# Substitutions in a minibinder against an (S)-ureidoglycine aminohydrolase cupin domain

The starting design is a 73-residue, three-helix minibinder modelled against the strands and loops of an (S)-ureidoglycine aminohydrolase cupin domain-containing protein from Gammaproteobacteria. All structures and binding effects described here are computed predictions rather than measurements.

Target sequence: MPVTIDKVVAFSHHPLAPTASEPPPERRFEGTPKQGTANYFTDSTRQLDAGFWESEPGKWHAVSERNEFCYILEGHVRIADEQGNSKDFRKGDAFMIPYGFKGTWQILEFTKKYYVIFVPESR

Starting binder sequence: SVAKKQEKAYKKILKELKELLKRVEKEGSKGITEEDVKKVREKIREYKHKFGFNYGYDILLAYYHKLRKAYNR

Modelled complex:
């Protein structure tokens, strides 16, 4: 069956899906930021998702078991590795969090982003 | 509330992941089945569908990948 225009997905809204932050077992989080997701696309293998995300300020440990493209629409993100070296991203910045990255995400201002997330499934 | 429903779902899935991980770490891959691993992965997909991407989802996924690695060893 051909894939036609009705399968092309536009990111036309930024609805906030209700979400909550959970305290981690290691107590490494700062704050309990409300976060929202509007996931506009999931591919047929269920390995790729694309959409919109937002978060209040907060800080949490990230163990990235996925590849994630981020484009920052608004706000301020700090990504740091386990050695404490960091990069800051603001409106108009794009970055990839590669599979296997360990460190922290910090949201310093209310932040909105587009994402593409790929989770490789094991064989 | 929605936040309470999300927290309960998160804790239930996390408990299952930890129980499965303990079994495979103690008994090797014969302590659990491929079906056990697939079922909990589907519960995490349902969680994502209901509640989106958030740090709770990231924790569940990390435990799942730890479980999958231990099972496949």
């Amino acid at each position: 069956m051909p894939v036609t225009i009705d399968k092309v997905v536009a990111f036309s809204h930024h609805p906030l899906a209700p979400t909550a932050s959970e305290p981690p077992p290691e107590r490494r989080f700062e704050g309990t930021p409300k976060q929202g997701t509007a996931n506009y696309f999931t591919d047929s293998t269920r390995q790729l998702d694309a959409g919109f995300w937002e978060s209040e300020p907060g800080k949490w440990h990230a163990v990235s078991e996925r590849n994630e493209f981020c484009y920052i629409l608004e706000g301020h993100v700090r990504i740091a590795d386990e050695q404490g070296n960091s990069k800051d991203f603001r409106k108009g910045d794009a970055f990839m969090i590669p599979y296997g990255f360990k460190g922290t995400w910090q949201i310093l201002e209310f932040t909105k982003k587009y994402y593409v997330i790929f989770v490789p499934e094991s064989r | 509330s929605v936040a309470k429903k999300q927290e309960k779902a998160y804790k239930k899935i996390l408990k299952e992941l930890k129980e499965l991980l303990k079994r495979v770490e103690k008994e090797g891959s014969k302590g659990i089945t491929e079906e056990d691993v697939k079922k909990v992965r589907e519960k995490i997909r349902e969680y994502k569908h209901k509640f989106g991407f958030n740090y709770g989802y990231d924790i569940l996924l990390a435990y799942y990948h730890k479980l999958r690695k231990a099972y496949n060893r």

In helix 1, binder Gln6 hydrogen-bonds to the backbone of target Ala20. Helix 2 supplies salt bridges: binder Arg41 and Arg45 pair with target Glu121, binder Glu42 with target Arg46, and binder Lys48 with target Asp49. In the following loop, Phe53 lies against target Thr37, Asp49, Tyr115 and Ile117. Helix 3 contacts the target through Tyr55, Asp58, Leu61 and His65.

Each candidate is built on and compared with the template, the best design so far, initially the starting design.

## Ile59 to Tyr and Leu61 to Ala

Changing Ile59 to Tyr and Leu61 to Ala, both in helix 3, is predicted to be deleterious. In the template, Ile59 only grazes target Pro24, while Leu61 packs on target Val119. The candidate has no reliably modelled binding arrangement. Lost hydrophobic contact or the added ring could be responsible, and neither substitution is kept.

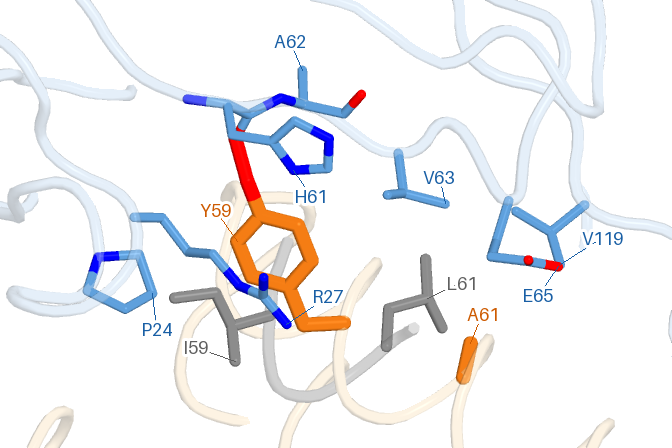
Ile59 to Tyr and Leu61 to Ala near target Pro24, Arg27 and Val119, with old side chains gray, new ones orange and target residues blue. In every panel, a dashed line is a polar contact in that particular model; the description keeps to bonds found in a majority of the models.

## Glu7 to Tyr and Phe51 to Ile

Glu7 to Tyr with Phe51 to Ile is predicted to be neutral. Tyr7, in helix 1, replaces a like-charge approach to target Glu22 with packing on target Pro25. Ile51, in helix 2, remains marginal near target Thr19. Binder Tyr10 and Asn54 gain hydrogen bonds, but the added contacts bring no net advantage, so the template stands.

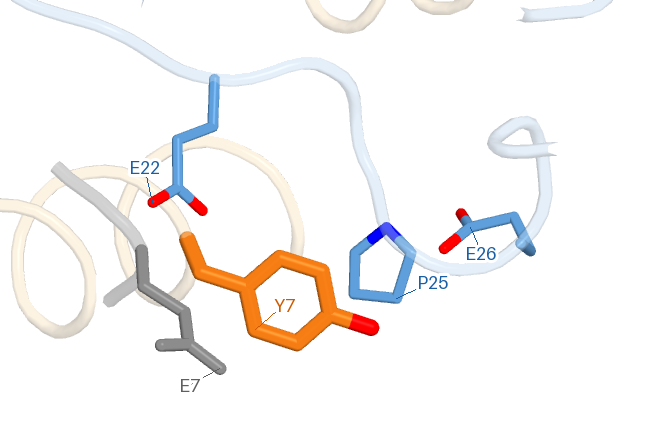
Glu7 to Tyr beside target Glu22, Pro25 and Glu26.

## Arg41 to Glu and Tyr55 to Lys

For Arg41 to Glu with Tyr55 to Lys, the predicted effect is negative. Arg41 pairs with target Glu121, and Tyr55 packs on target Pro23, Pro24 and Trp60. The candidate cannot be placed with confidence and is dropped. Either reversing the charge or removing a ring suited to proline and tryptophan surfaces could explain this.

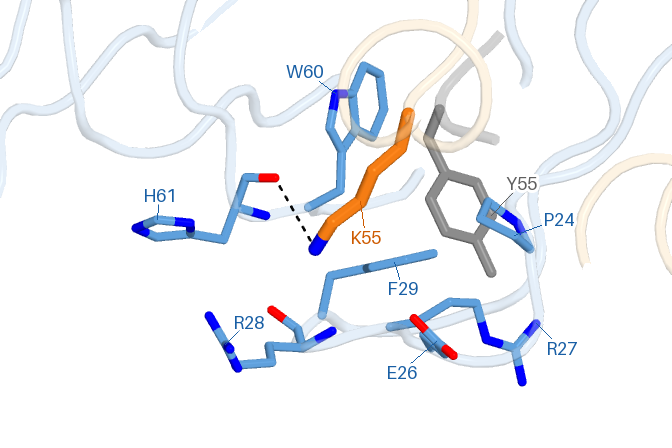
Tyr55 to Lys near target Pro24, Arg27 and Trp60.

## Phe53 to Ala and His65 to Asn

Replacing Phe53 with Ala and His65 with Asn has a negative predicted effect. Phe53 covers a patch including target Tyr115 and Ile117, and binder His65 rests on target Glu65. No dependable complex emerges. Alanine may leave the patch underfilled, although the two substitutions cannot be separated. Both are discarded.

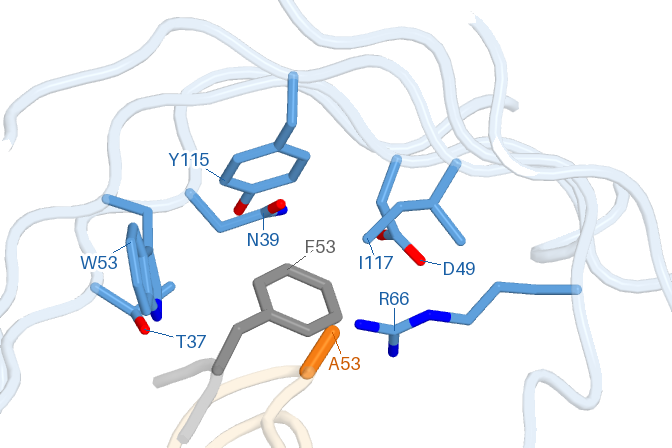
Phe53 to Ala near target Thr37, Asp49, Tyr115 and Ile117.

## Lys18 to Phe and Arg68 to Lys

Lys18 to Phe in helix 1, together with Arg68 to Lys in helix 3, is predicted to be neutral. Neither position holds a steady target contact before or after, which probably explains the indifference. The template is retained.

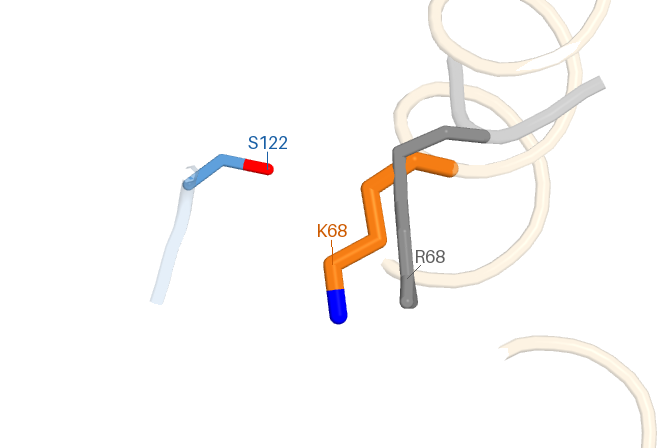
Arg68 to Lys near target Ser122.

## Asp58 to Tyr

The predicted effect of Asp58 to Tyr is negative. Asp58 forms a salt bridge with target Arg66, and the tyrosine candidate has no trustworthy placement. In this template, the ring may lack room to compensate for the lost charge pair. Asp58 stays.

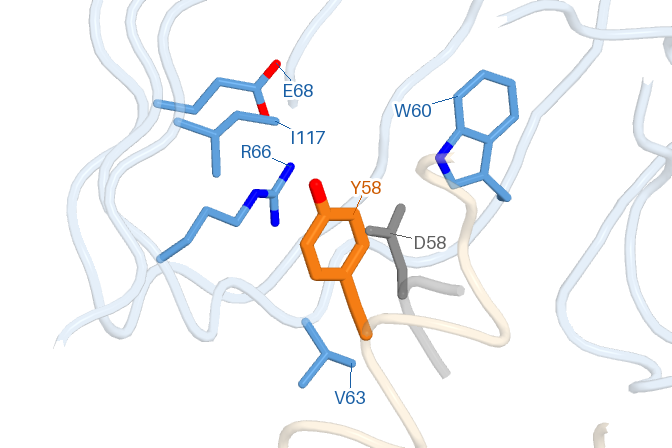
Asp58 to Tyr near target Val63, Arg66 and Ile117.

## Ile59 to Glu

Ile59 to Glu is predicted to be neutral. A faint contact with target Pro24 gives way to a salt bridge with target Arg27. Charge pairs often yield little once the cost of shedding water is paid, which may apply here. The substitution is not adopted.

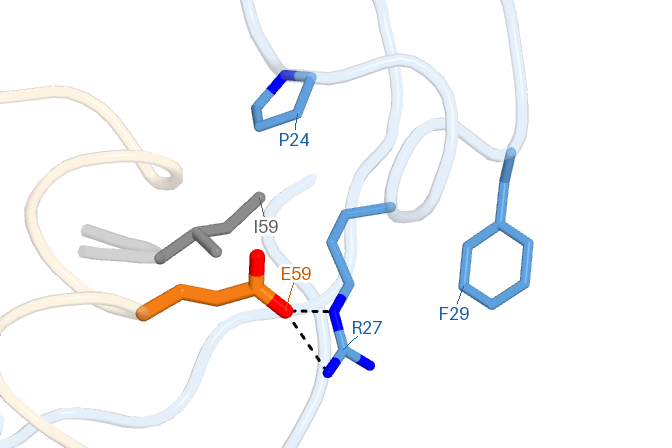
Ile59 to Glu near target Pro24, Arg27 and Phe29.

## Leu61 to Asn

On its own, Leu61 to Asn is predicted to be deleterious. Leucine offers target Val119 a hydrophobic partner, and with the polar amide the binder's position becomes uncertain. Together with the earlier candidate containing Ala61, this suggests a need for nonpolar bulk. Leu61 remains.

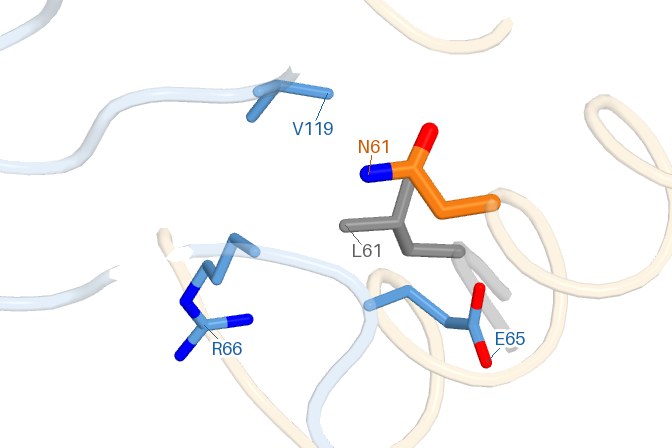
Leu61 to Asn near target Glu65, Arg66 and Val119.

## Phe51 to Tyr and Tyr57 to Leu

Phe51 to Tyr with Tyr57 to Leu leaves predicted binding about unchanged. Position 51 trades a glancing contact with target Thr19 for a backbone hydrogen bond to target Ser21. Position 57, in helix 3, only brushes target Arg66 with either side chain. Both appear peripheral, and despite new contacts from binder Asp58 and His65, the template stays.

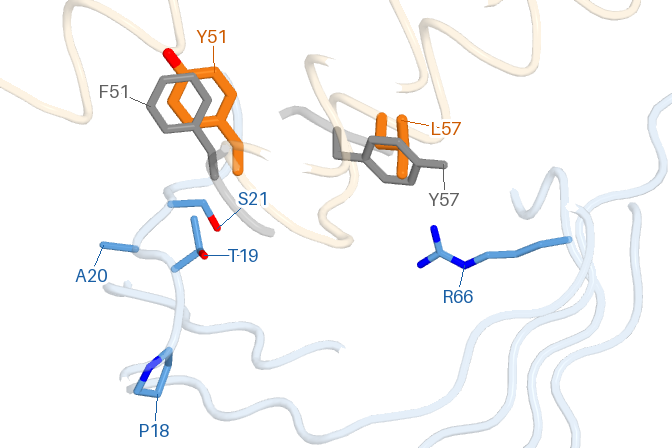
Phe51 to Tyr and Tyr57 to Leu near target Thr19, Ser21 and Arg66.

## Phe53 to Pro and Ile59 to Val

Phe53 to Pro with Ile59 to Val is predicted to be beneficial. Pro53 keeps the packing on target Tyr115 and Ile117 and adds target Asn39, while giving up target Asp49. Its backbone hydrogen-bonds to target Arg66 instead of target Thr37 and Trp53. Val59 packs on target Arg27, where isoleucine only grazed target Pro24.

Unlike alanine, proline restricts the backbone and may hold the loop in a useful shape, though neither substitution is tested alone. This candidate becomes the template.

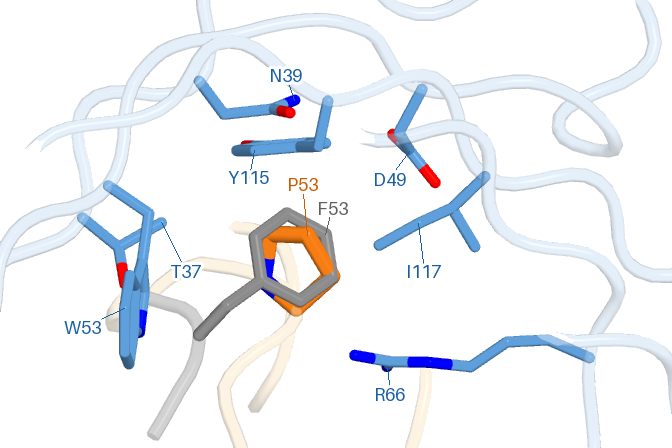
Phe53 to Pro near target Asn39, Arg66, Tyr115 and Ile117.

## Asp58 to Tyr with Pro53 and Val59

In the new template, the predicted effect of Asp58 to Tyr is positive. The salt bridge to target Arg66 disappears, but the ring packs on target Arg66, Ile117 and Val119, and its hydroxyl can supply the new hydrogen bond to target Asp49. The gain comes despite several lost helix 2 contacts, including the salt bridge between binder Glu42 and target Arg46.

The same substitution was predicted to be deleterious alongside Phe53 and Ile59. Because Phe53 also contacted target Asp49 and Ile117, a plausible inference is that the smaller proline makes room for tyrosine. Tyr58 is carried forward.

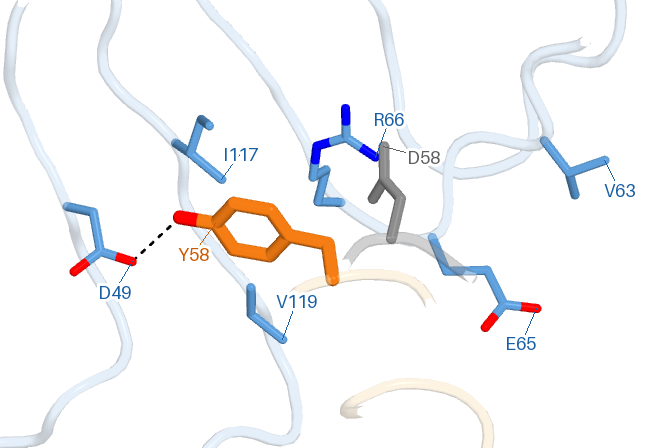
Asp58 to Tyr among target Asp49, Arg66, Ile117 and Val119.

## Arg45 to Trp and His65 to Asn

Combining Arg45 to Trp with His65 to Asn gives a positive predicted effect. Arg45 sits near the like charge of target Arg46, whereas uncharged Trp45 packs on that residue and target Thr42. The bridge from binder Glu42 to target Arg46 also returns. Asn65 keeps packing on target Glu121 but loses histidine's hydrogen bond to its backbone and the contact with target Ser122.

Relieved repulsion and a broad aromatic surface offer a likely explanation, but the credit belongs to the pair. Both enter the template.

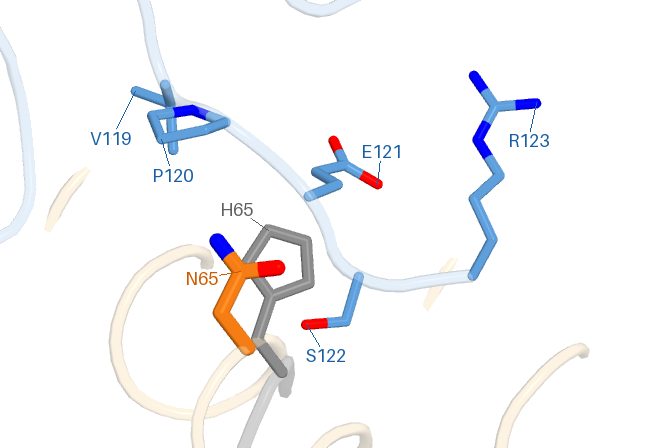
His65 to Asn near target Glu121 and Ser122.

## Arg41 to Tyr and Val59 to Met

Arg41 to Tyr with Val59 to Met is predicted to be strongly deleterious. Position 41 exchanges its salt bridge with target Glu121 for packing on target Arg46. Met59, like valine in this template, scarcely reaches target Arg27 and Val63. Binder Trp45 loses target Thr42, and binder Tyr55 shifts from target Pro23 and its hydrogen bond with Arg27 toward Ala62 and Val63.

Both candidates that replace Arg41 fare worse, suggesting that its bridge matters, although each carries a second substitution. The template is unchanged.

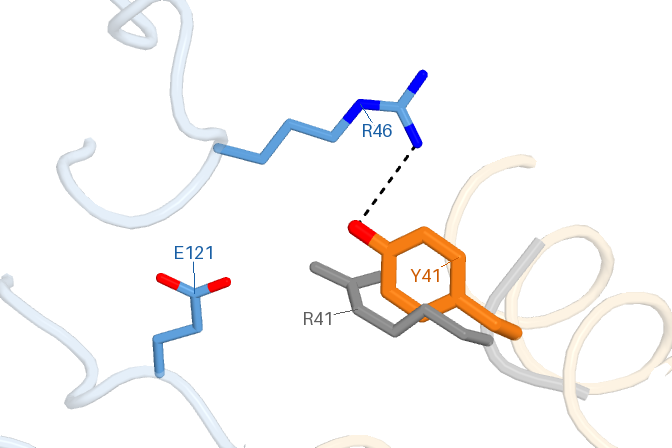
Arg41 to Tyr near target Arg46 and Glu121.

## Val37 to Ile

For Val37 to Ile in helix 2, the predicted effect is neutral. Neither side chain steadily contacts the target. Binder Pro53 picks up packing on target Asp49 without evident benefit, and Val37 is kept.

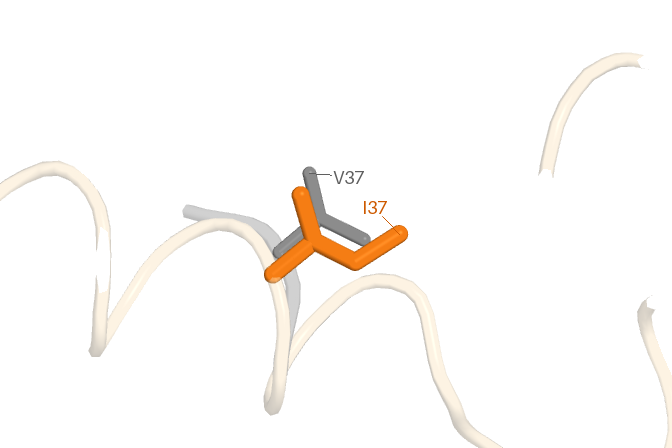
Val37 to Ile, with no target residue close enough to be drawn.

## Lys48 to Glu

The predicted effect of Lys48 to Glu is strongly negative. Lys48 hydrogen-bonds to target Thr42 and forms a salt bridge with target Asp49. With glutamate, no credible binding mode is found, probably because repulsion replaces attraction. This single substitution points directly to the importance of Lys48, which stays.

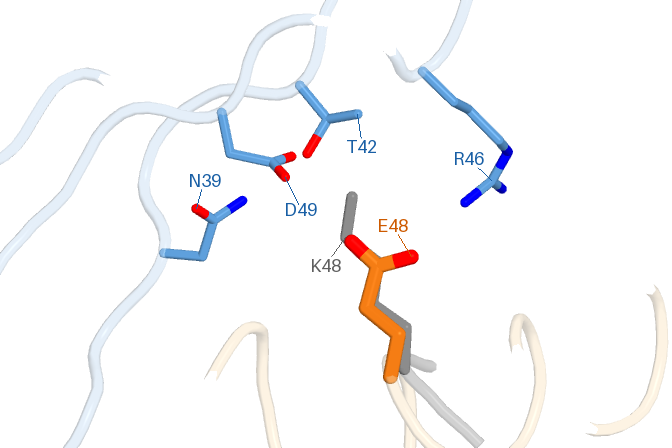
Lys48 to Glu near target Thr42, Arg46 and Asp49.

## Ala3 to Ile

Ala3 to Ile, near the start of helix 1, is predicted to be beneficial. Alanine makes no lasting contact in the template, while isoleucine packs along target Ala20, Ser21 and Glu22. The larger nonpolar side chain appears to extend the interface without disturbing it, and it is adopted.

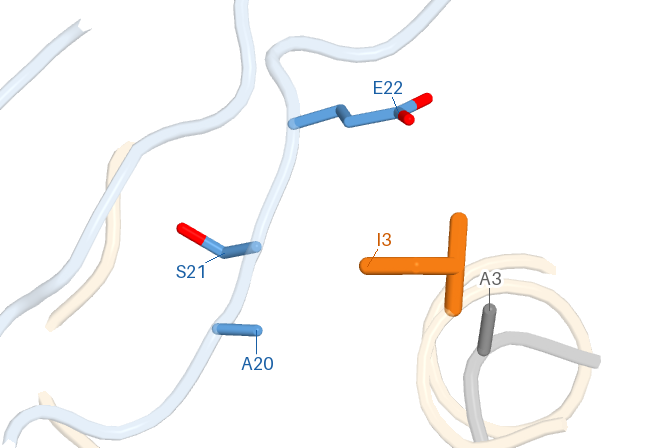
Ala3 to Ile beside target Ala20, Ser21 and Glu22.

## The resulting design

The best design carries Ile3, Trp45, Pro53, Tyr58, Val59 and Asn65. It is predicted to bind far better than the starting design, and its interface is modelled with confidence.

Final binder sequence: SVIKKQEKAYKKILKELKELLKRVEKEGSKGITEEDVKKVREKIWEYKHKFGPNYGYYVLLAYYNKLRKAYNR

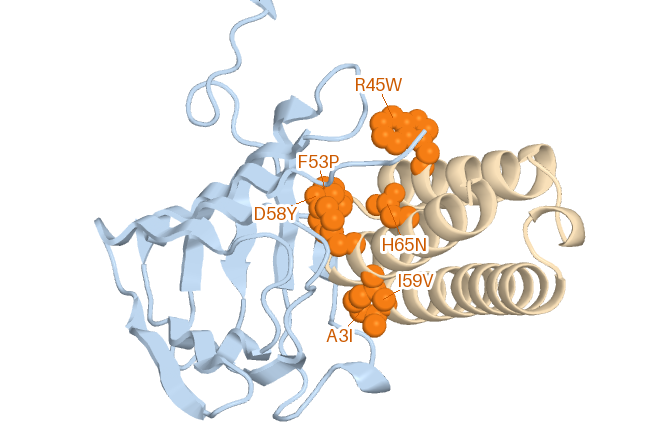
The whole final complex, with the target pale blue, the binder pale orange and side chains that differ from the start as orange spheres.

## What the predictions favor

The predictions favor a binder with nonpolar bulk at position 61 against target Val119 and at position 3 along target Ala20 to Glu22. They favor tyrosine at 58, packing on target Arg66, Ile117 and Val119 and hydrogen-bonding to Asp49, but only in the background containing Pro53 and Val59. Binder Lys48 supplies positive charge opposite target Asp49.

Paired substitutions give less direct support for Arg41 opposite target Glu121, an uncharged aromatic at 45 against target Arg46, and Tyr55 over target Pro23, Pro24 and Trp60.

The changes to avoid are an acidic residue at 48, a small polar residue at 61, Tyr58 alongside Phe53 and, probably, the loss of Arg41. Substitutions tried at binder positions 7, 18, 37, 51, 57 and 68 offer no predicted gain, even when they add contacts.